A binder for this site on a tetratricopeptide repeat protein from Frankia sp. CiP3 has to satisfy two kinds of chemistry at once. The surface is largely helical, and its aliphatic and aromatic side chains lie among acidic, basic and hydroxyl groups. Covering the former is generally favorable, whereas taking water away from the latter is costly unless they find new partners.

The target has the sequence: GDVETAYEIDRESFEVFRRSLGSDHPSTLACAVNLASELYAQGEFQAAHDRDVDILARSKQTSGEEHPATLVCSANLAMDLRALGRTEEAGRLHASTITQMDQTLGVEHPATRAAAGWVRSNCDIDPLPL

The starting design, a minibinder of 92 residues, is: SLRKSFLIVLNQLLSILQQEFEELKNGSAAGLAQLVKNTEESKEESLELFEKYFGDDTGPDSPSQNKQMEEWAENMDELIKKIKEAEAKLAN

A model of the two together, with the target as the first chain:
């Protein structure tokens, strides 16, 4: 259906970004975040988790652990873990991530509020100064 | 619509590649040569995807969106030309 077609277009678009800009480019990572969220919405929680682990590692290396894009990915990973039944691990990561989001983005920031409510956030293809 | 969303992604890609060129234009001929290759491949892959998913679309916005795709392709060609000119200046 339309969801499956949209995913395939986004996956192919991600590959264009990866070949054009490299796997570690912030815009490539933003595309990857969106793909993981589409997998999550389809119930493909293990696939979403595996992508979010890779995205988080790359974002830490390129932008740092406290960068807003890294924190969004960390929150998304906690949601993957919870969906997979790894509740204690999810809780620890979520609590730590929310603490850092409060400090860097503020409690009222839309990304902080989404993460606090266990709602996934997407990233723009051009990274925002969040 | 998926078609509109795809065009937004393509325009973002063009903007990013333009920025990469501005950062590299006074660098090395090898870096610019790689950017030409990446930009040419990106253009061809994007045109193939547009045809694959939207080639038969005849919706009411189709003529305007087809024109936007053509303009995007022209802008990609102009960028490729600029990168090649900068590459040629650095290659001695």
């Amino acid at each position: 259906g339309d969801v499956e077609t949209a995913y395939e277009i986004d996956r192919e678009s991600f590959e264009v970004f990866r070949r054009s800009l490299g796997s570690d480019h912030p815009s490539t990572l933003a595309c990857a975040v969106n793909l993981a969220s589409e997998l999550y919405a389809q119930g493909e929680f293990q696939a979403a988790h595996d992508r979010d682990v890779d995205i988080l590692a790359r974002s830490k290396q390129t932008s740092g652990e406290e960068h807003p894009a890294t924190l969004v990915c960390s929150a998304n990973l906690a949601m993957d873990l919870r969906a997979l039944g790894r509740t204690e691990e999810a809780g620890r990561l979520h609590a730590s991530t929310i603490t850092q989001m409060d400090q860097t983005l503020g409690v009222e920031h839309p990304a902080t509020r989404a993460a606090a409510g266990w709602v996934r956030s997407n990233c723009d293809i051009d990274p925002l100064p969040l | 619509s998926l078609r509109k969303s795809f065009l937004i992604v393509l325009n973002q890609l063009l903007s990013i590649l333009q920025q990469e060129f501005e950062e590299l234009k006074n660098g090395s001929a090898a870096g610019l040569a790689q950017l030409v290759k990446n930009t040419e491949e990106s253009k061809e892959e994007s045109l193939e995807l547009f045809e694959k998913y939207f080639g038969d679309d005849t919706g009411p916005d189709s003529p305007s969106q087809n024109k936007q795709m053509e303009e995007w392709a022209e802008n990609m060609d102009e960028l490729i030309k600029k990168i090649k000119e900068a590459e040629a200046k650095l290659a001695n």

All structures and effects on binding described here are inferred by computation, and none has been measured.

The binder meets the target with two helices. Helix 1 lays mostly nonpolar side chains against target residues that include Ile9, Phe17 and Leu21. Helix 2 supplies polar partners for the target's Glu12, Arg19 and Ser20, and aromatic rings that rest on its Ile9. Each variant is compared with the parent, meaning the best design so far, which at first is the starting design.

The mutation N38D is predicted to make the binder bind less well. In the parent, Asn38 of helix 2 lies against target Ser20 and forms a hydrogen bond to its backbone. Aspartate has nearly the same shape, but it is charged and cannot donate a hydrogen bond. This may account for the loss, although the variant has no reliably modelled complex in which to check.

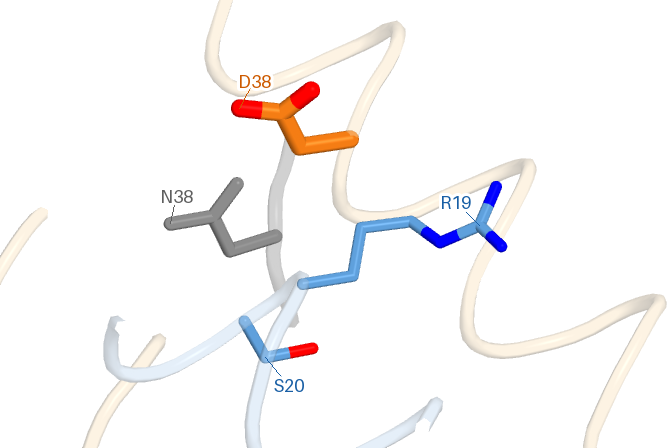
The N38D site beside target Arg19 and Ser20, with the old side chain in gray, the new one in orange and the target's residues in blue. Here and below, any dashes link polar atoms that lie close in one sampled model; the description keeps to bonds found in a majority of the models.

With L17Y in place, the binder is expected to bind more weakly. Leu17, on helix 1, only grazes target Leu21 in the parent, and where the tyrosine would settle is uncertain. A light contact need not imply spare room, and a large ring with a hydroxyl may fit poorly here.

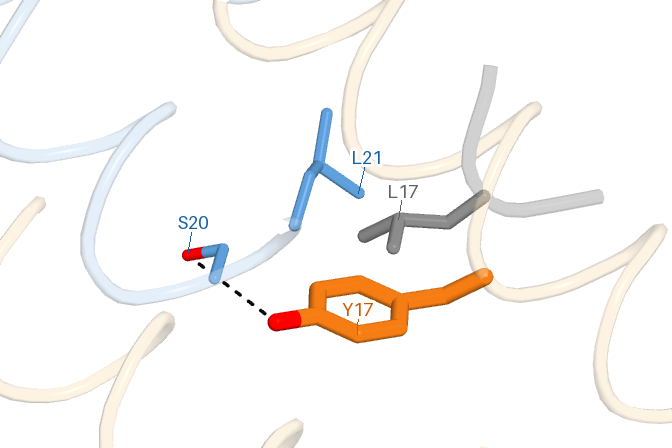
The L17Y mutation near target Ser20 and Leu21.

For L13K, predicted binding is down. Leu13 of helix 1 rests on the ring of target Phe17, a pairing of two nonpolar groups. The variant cannot be placed on the target with confidence, but a lysine here would presumably pay for partly burying its charge.

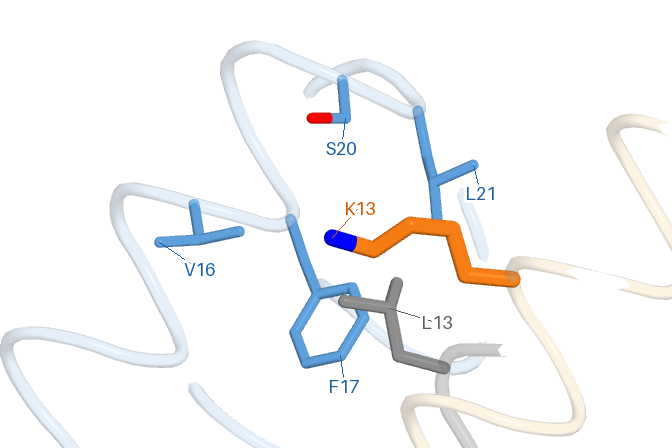
The L13K mutation among target Val16, Phe17, Ser20 and Leu21.

When the binder is altered by I16W, its modelled grip loosens. Ile16 of helix 1 makes an aliphatic contact with target Leu21 in the parent. The much larger indole may keep the surfaces from closing, though no dependable structure emerges to show this.

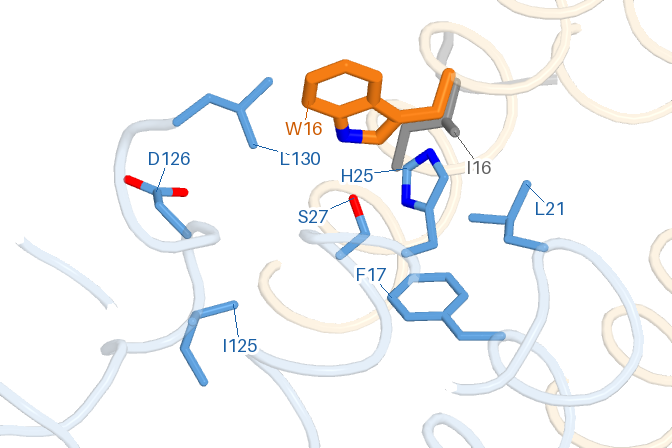
The I16W mutation with target residues including Phe17, Leu21, His25 and Ile125.

For binding to the target, I16Y is also computed to be harmful. It replaces the same isoleucine against target Leu21 and again leaves the arrangement of the complex in doubt. That two different aromatic residues both fare worse suggests that binder position 16 does not tolerate their bulk.

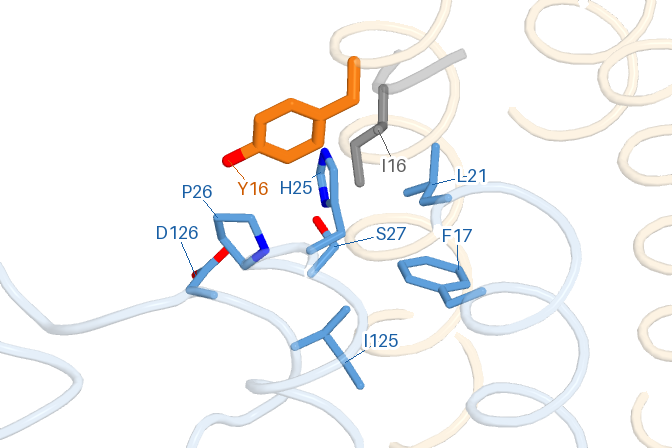
The I16Y mutation with target residues including Phe17, Leu21, His25 and Ser27.

The pair Q12Y+L17V makes predicted binding worse. On the parent's helix 1, Gln12 lies against Ile125 in a loop of the target, while Leu17 brushes target Leu21. One mutation adds a rigid ring and the other shortens a side chain. With no trustworthy model of the complex, this variant alone cannot apportion the loss between them.

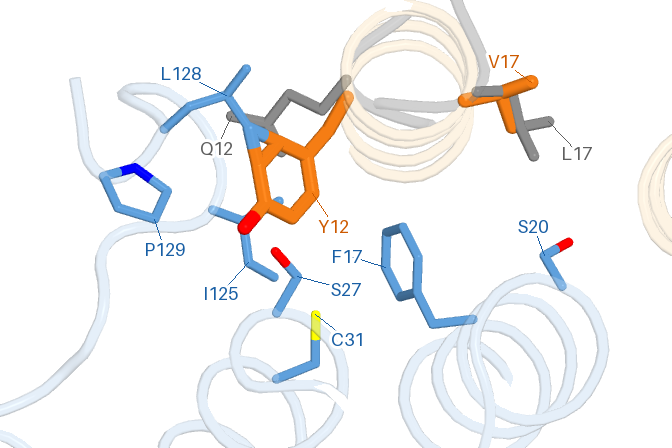
The Q12Y+L17V mutations with target residues including Phe17, Ser20, Ile125 and Leu128.

With S42A in place, the binder is predicted to bind far better. Ser42 of helix 2 forms a hydrogen bond with target Ser20, whereas alanine gives up that bond and only lightly touches target Val16 and Ser20. The contacts do not explain so large a gain. Alanine favors a helix more than serine does and has no hydroxyl to strip of water, so the hydrogen bond may not have repaid its cost. This variant becomes the parent.

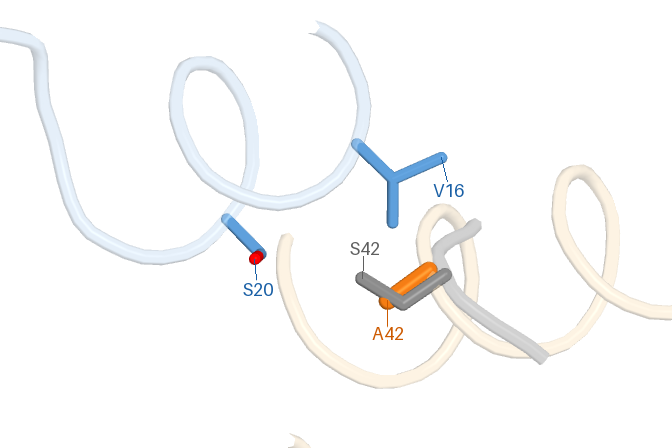
The S42A mutation opposite target Val16 and Ser20.

The prediction for Y53A is that binding falls steeply. Tyr53 of helix 2 spans target Thr5, Ile9 and Glu12, and also forms a hydrogen bond to that glutamate. Tyrosine suits such a mixed patch, offering a ring to the nonpolar atoms and a hydroxyl to the carboxylate. A methyl group can replace neither, which is probably why the variant finds no well-defined position on the target.

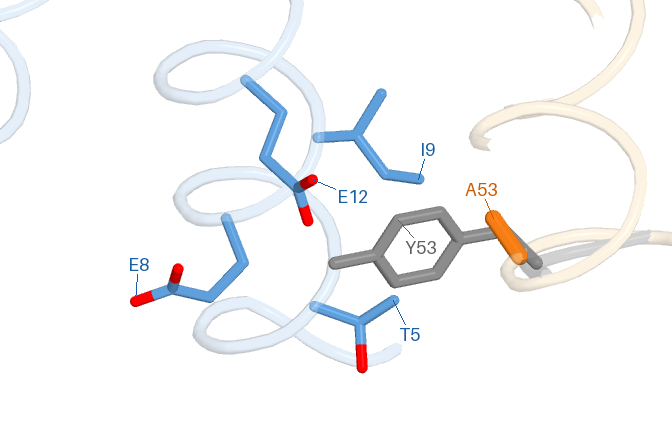
The Y53A variant laid onto the parent's pose, beside target Thr5, Glu8, Ile9 and Glu12.

Altering the binder by L49F greatly loosens its predicted hold. Leu49 of helix 2 lies against target Glu12, and phenylalanine reaches target Ile9 as well. Elsewhere, binder Ile16 gains contact with target Phe17. However, target Glu12 loses both its salt bridge to binder Lys52 and its hydrogen bond to binder Tyr53, and now has the like charge of binder Glu45 nearby. The tyrosine also leaves target Ile9. The larger ring appears to win its extra packing at the expense of its neighbors.

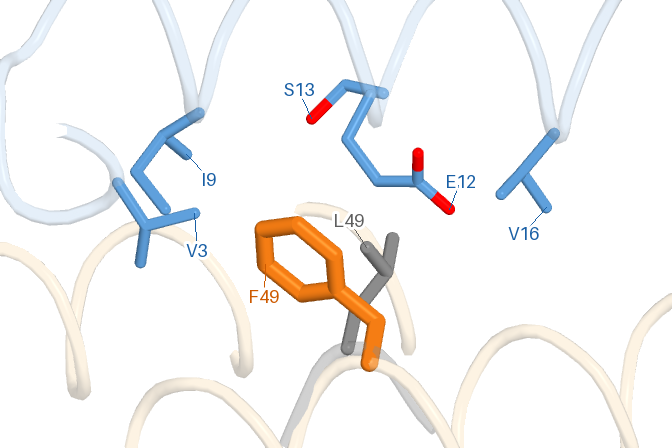
The L49F mutation with target residues including Ile9, Glu12, Ser13 and Val16.

For modelled binding, F6Y+F54Y is very harmful. Phe6 of helix 1 and Phe54 of helix 2 both rest on target Ile9 in the parent. Neither tyrosine does so: binder Tyr6 meets target Val16, and binder Tyr54 just reaches target Glu12. The contacts of binder Leu2 with target Ile9 and of binder Tyr53 with target Thr5 are lost too, as is the salt bridge from binder Lys52. Hydroxyl groups seem ill suited to this nonpolar cluster, though either mutation could be chiefly responsible.

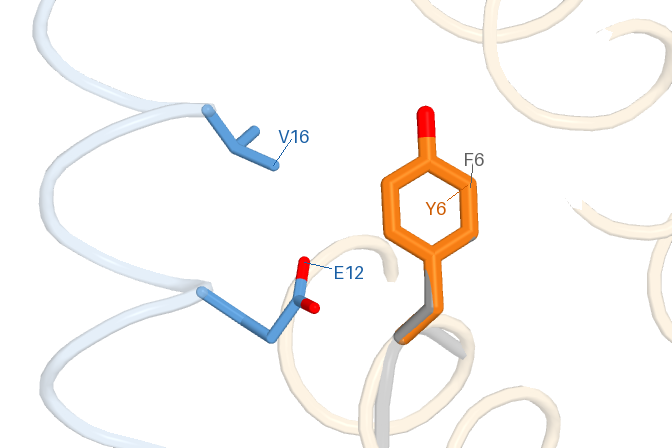
The F6Y mutation near target Glu12 and Val16, with the parent laid onto the variant's pose.

On its own, L17V makes the expected binding much worse. In the present parent, Leu17 is seated against target Leu21. Valine is shorter and less favorable in a helix, and either property could matter, since the variant's bound geometry is unresolved. Taken with the tyrosine result, this suggests a position that needs something close to the shape of leucine.

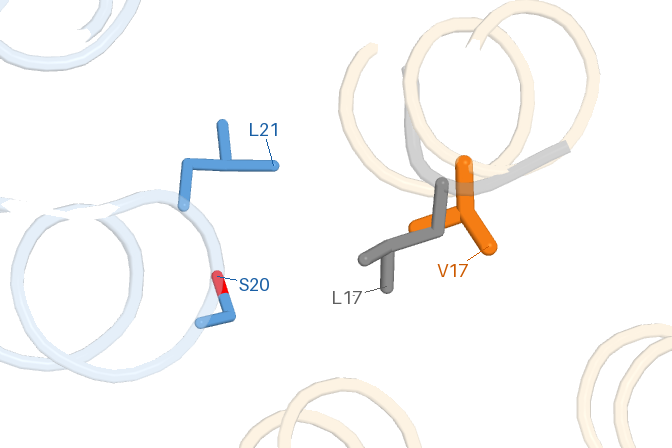
The L17V mutation beside target Ser20 and Leu21.

With L13V in place, the binder is computed to bind far more weakly. The parent's Leu13 now touches both Phe17 and Leu21 of the target. No convincing complex is obtained with valine, which may be too short to bridge them. Since lysine also fares worse, the position seems to require both reach and a nonpolar tip.

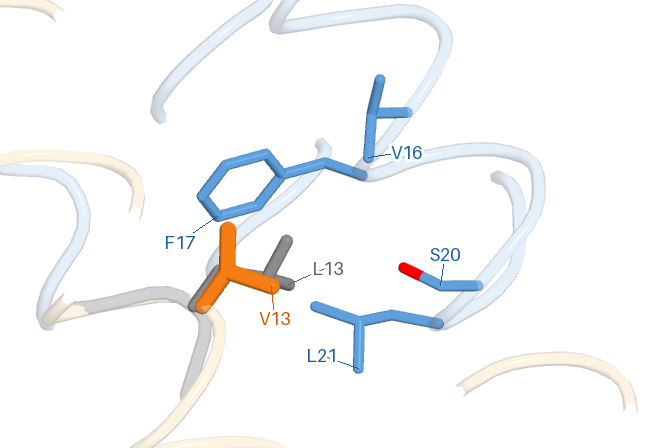
The L13V variant laid onto the parent's pose, with target Val16, Phe17, Ser20 and Leu21.

For A42L, predicted binding is sharply down. The binder's Ala42 makes only glancing contact with target Val16 and Ser20, and leucine in its place yields no credible bound arrangement. The helices probably approach closely here, leaving room for a methyl group and little more.

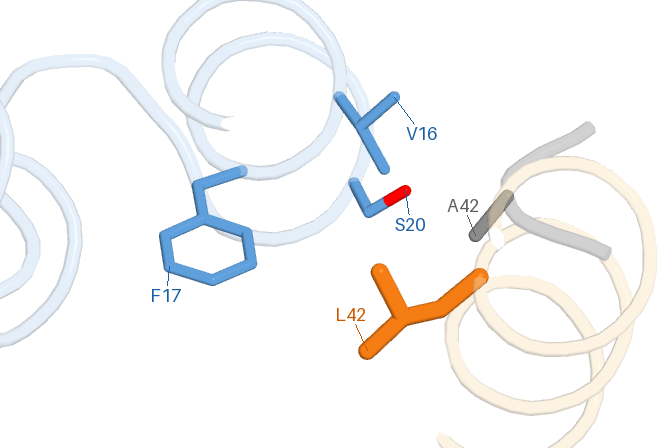
The A42L mutation facing target Val16, Phe17 and Ser20.

When the binder is altered by E20K, its computed grip weakens. Glu20 of helix 1 forms a hydrogen bond with His25 in a target loop, whereas lysine lies against target Leu21 and makes no such bond. A carboxylate can accept a hydrogen bond from histidine, as an ammonium group cannot, and the new packing apparently fails to compensate.

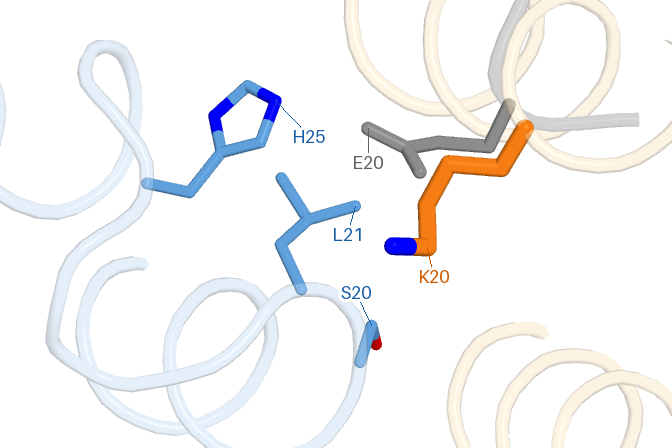
The E20K mutation with target Ser20, Leu21 and His25.

For predicted binding, N38L+E45W is highly detrimental. These mutations on helix 2 remove the amide that bonds to the backbone of target Ser20 and the carboxylate that pairs with target Arg19. Hydrophobic replacements would be expected to leave both target groups unpartnered. The complex is too uncertain to confirm this, and the two effects cannot be separated.

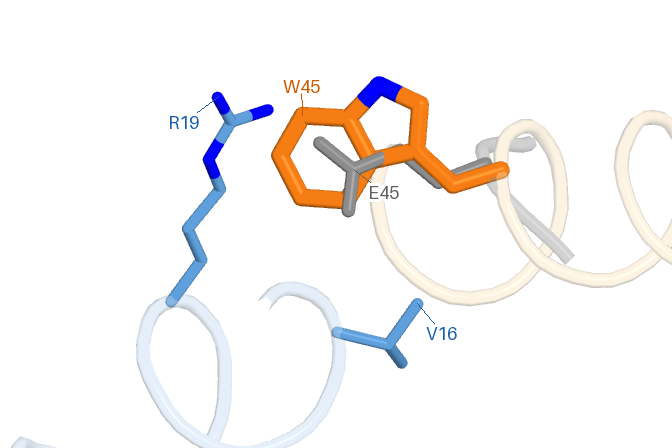
The E45W mutation near target Val16 and Arg19.

The mutation L49I is predicted to make the binder bind better. Isoleucine lies against target Glu12 just as leucine does, so the contacts offer no clear reason. Branching nearer the backbone may give a neater fit without the added bulk of phenylalanine. The parent now carries S42A+L49I.

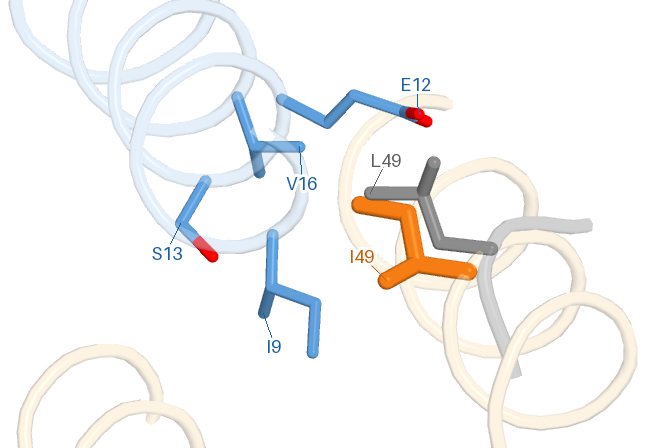
The L49I mutation among target Ile9, Glu12, Ser13 and Val16.

With Q12M+A42I in place, the binder is expected to bind less well, and it shifts on the target. Binder Met12 meets target Cys123, whereas glutamine lies on target Ile125, and binder Ile42 presses on target Ser20 and Leu21. Binder Ile16 moves from target Leu21 to His25, and binder Tyr53 leaves target Thr5. A new hydrogen bond from binder Glu41 to target Ser20 and new contact between binder Glu45 and target Val16 do not offset these changes. Bulk at position 42 may drive the shift, in keeping with A42L, but the methionine could also contribute.

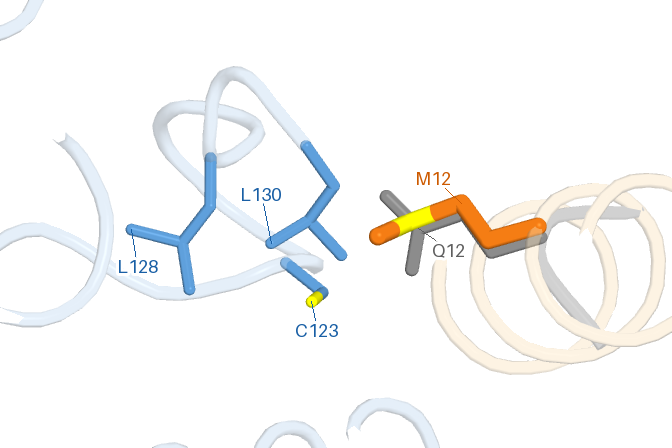
The Q12M mutation near target Cys123, Leu128 and Leu130, with the parent laid onto the variant's pose.

For V9T+I16A, predicted binding is up. On helix 1, Thr9 keeps the contact that the similarly shaped valine makes with target Phe17. Binder Ala16 still touches target Leu21, though it lacks isoleucine's contact with target Pro127, and binder Glu20 now rests on Leu21 as well. A small residue at position 16 may let the helix settle more closely, which would fit the losses with aromatic residues there, but neither mutation is tested alone. Both are carried forward.

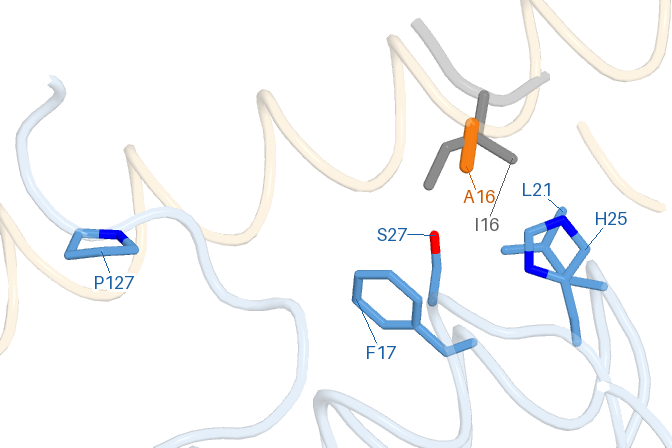
The I16A mutation with target Phe17, Leu21, His25, Ser27 and Pro127.

The best design overall carries V9T+I16A+S42A+L49I. It is predicted to bind far better than the starting design, and its interface is modelled with confidence. Its sequence is: SLRKSFLITLNQLLSALQQEFEELKNGSAAGLAQLVKNTEEAKEESLEIFEKYFGDDTGPDSPSQNKQMEEWAENMDELIKKIKEAEAKLAN

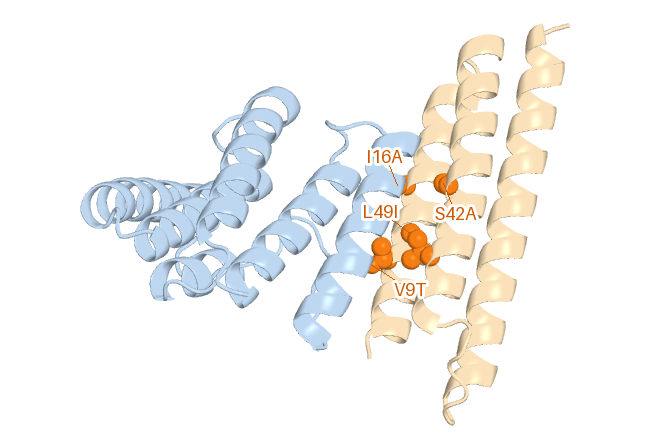
The whole final complex, with the target in pale blue, the binder in pale orange and the side chains that differ from the starting design as orange spheres.

The predictions favor a binder that covers two nonpolar patches with closely fitted side chains. Around target Ile9, these are the binder's Leu2, Phe6, Tyr53 and Phe54, with the tyrosine ring retained and the phenylalanine pair left free of hydroxyls. Over target Phe17 and Leu21, leucine is preferred at binder positions 13 and 17, together with the combination of Thr9 and Ala16. The target's polar groups are best left with matching partners from the binder: Glu20 for target His25, Asn38 for the backbone of target Ser20, Glu45 for target Arg19, and Lys52 and Tyr53 for target Glu12. The support for the two salt bridges is indirect, since neither is mutated alone.

Between the patches, the predictions favor alanine at binder position 42 and isoleucine at 49. They argue against aromatic rings at 16, 17 and 49, larger aliphatic residues at 42, shortening the leucines at 13 and 17, lysine at 13 or 20, and aspartate at 38. On this surface an added contact does not reliably improve predicted binding, and a side chain is best judged by how well it lets its neighbors meet the target.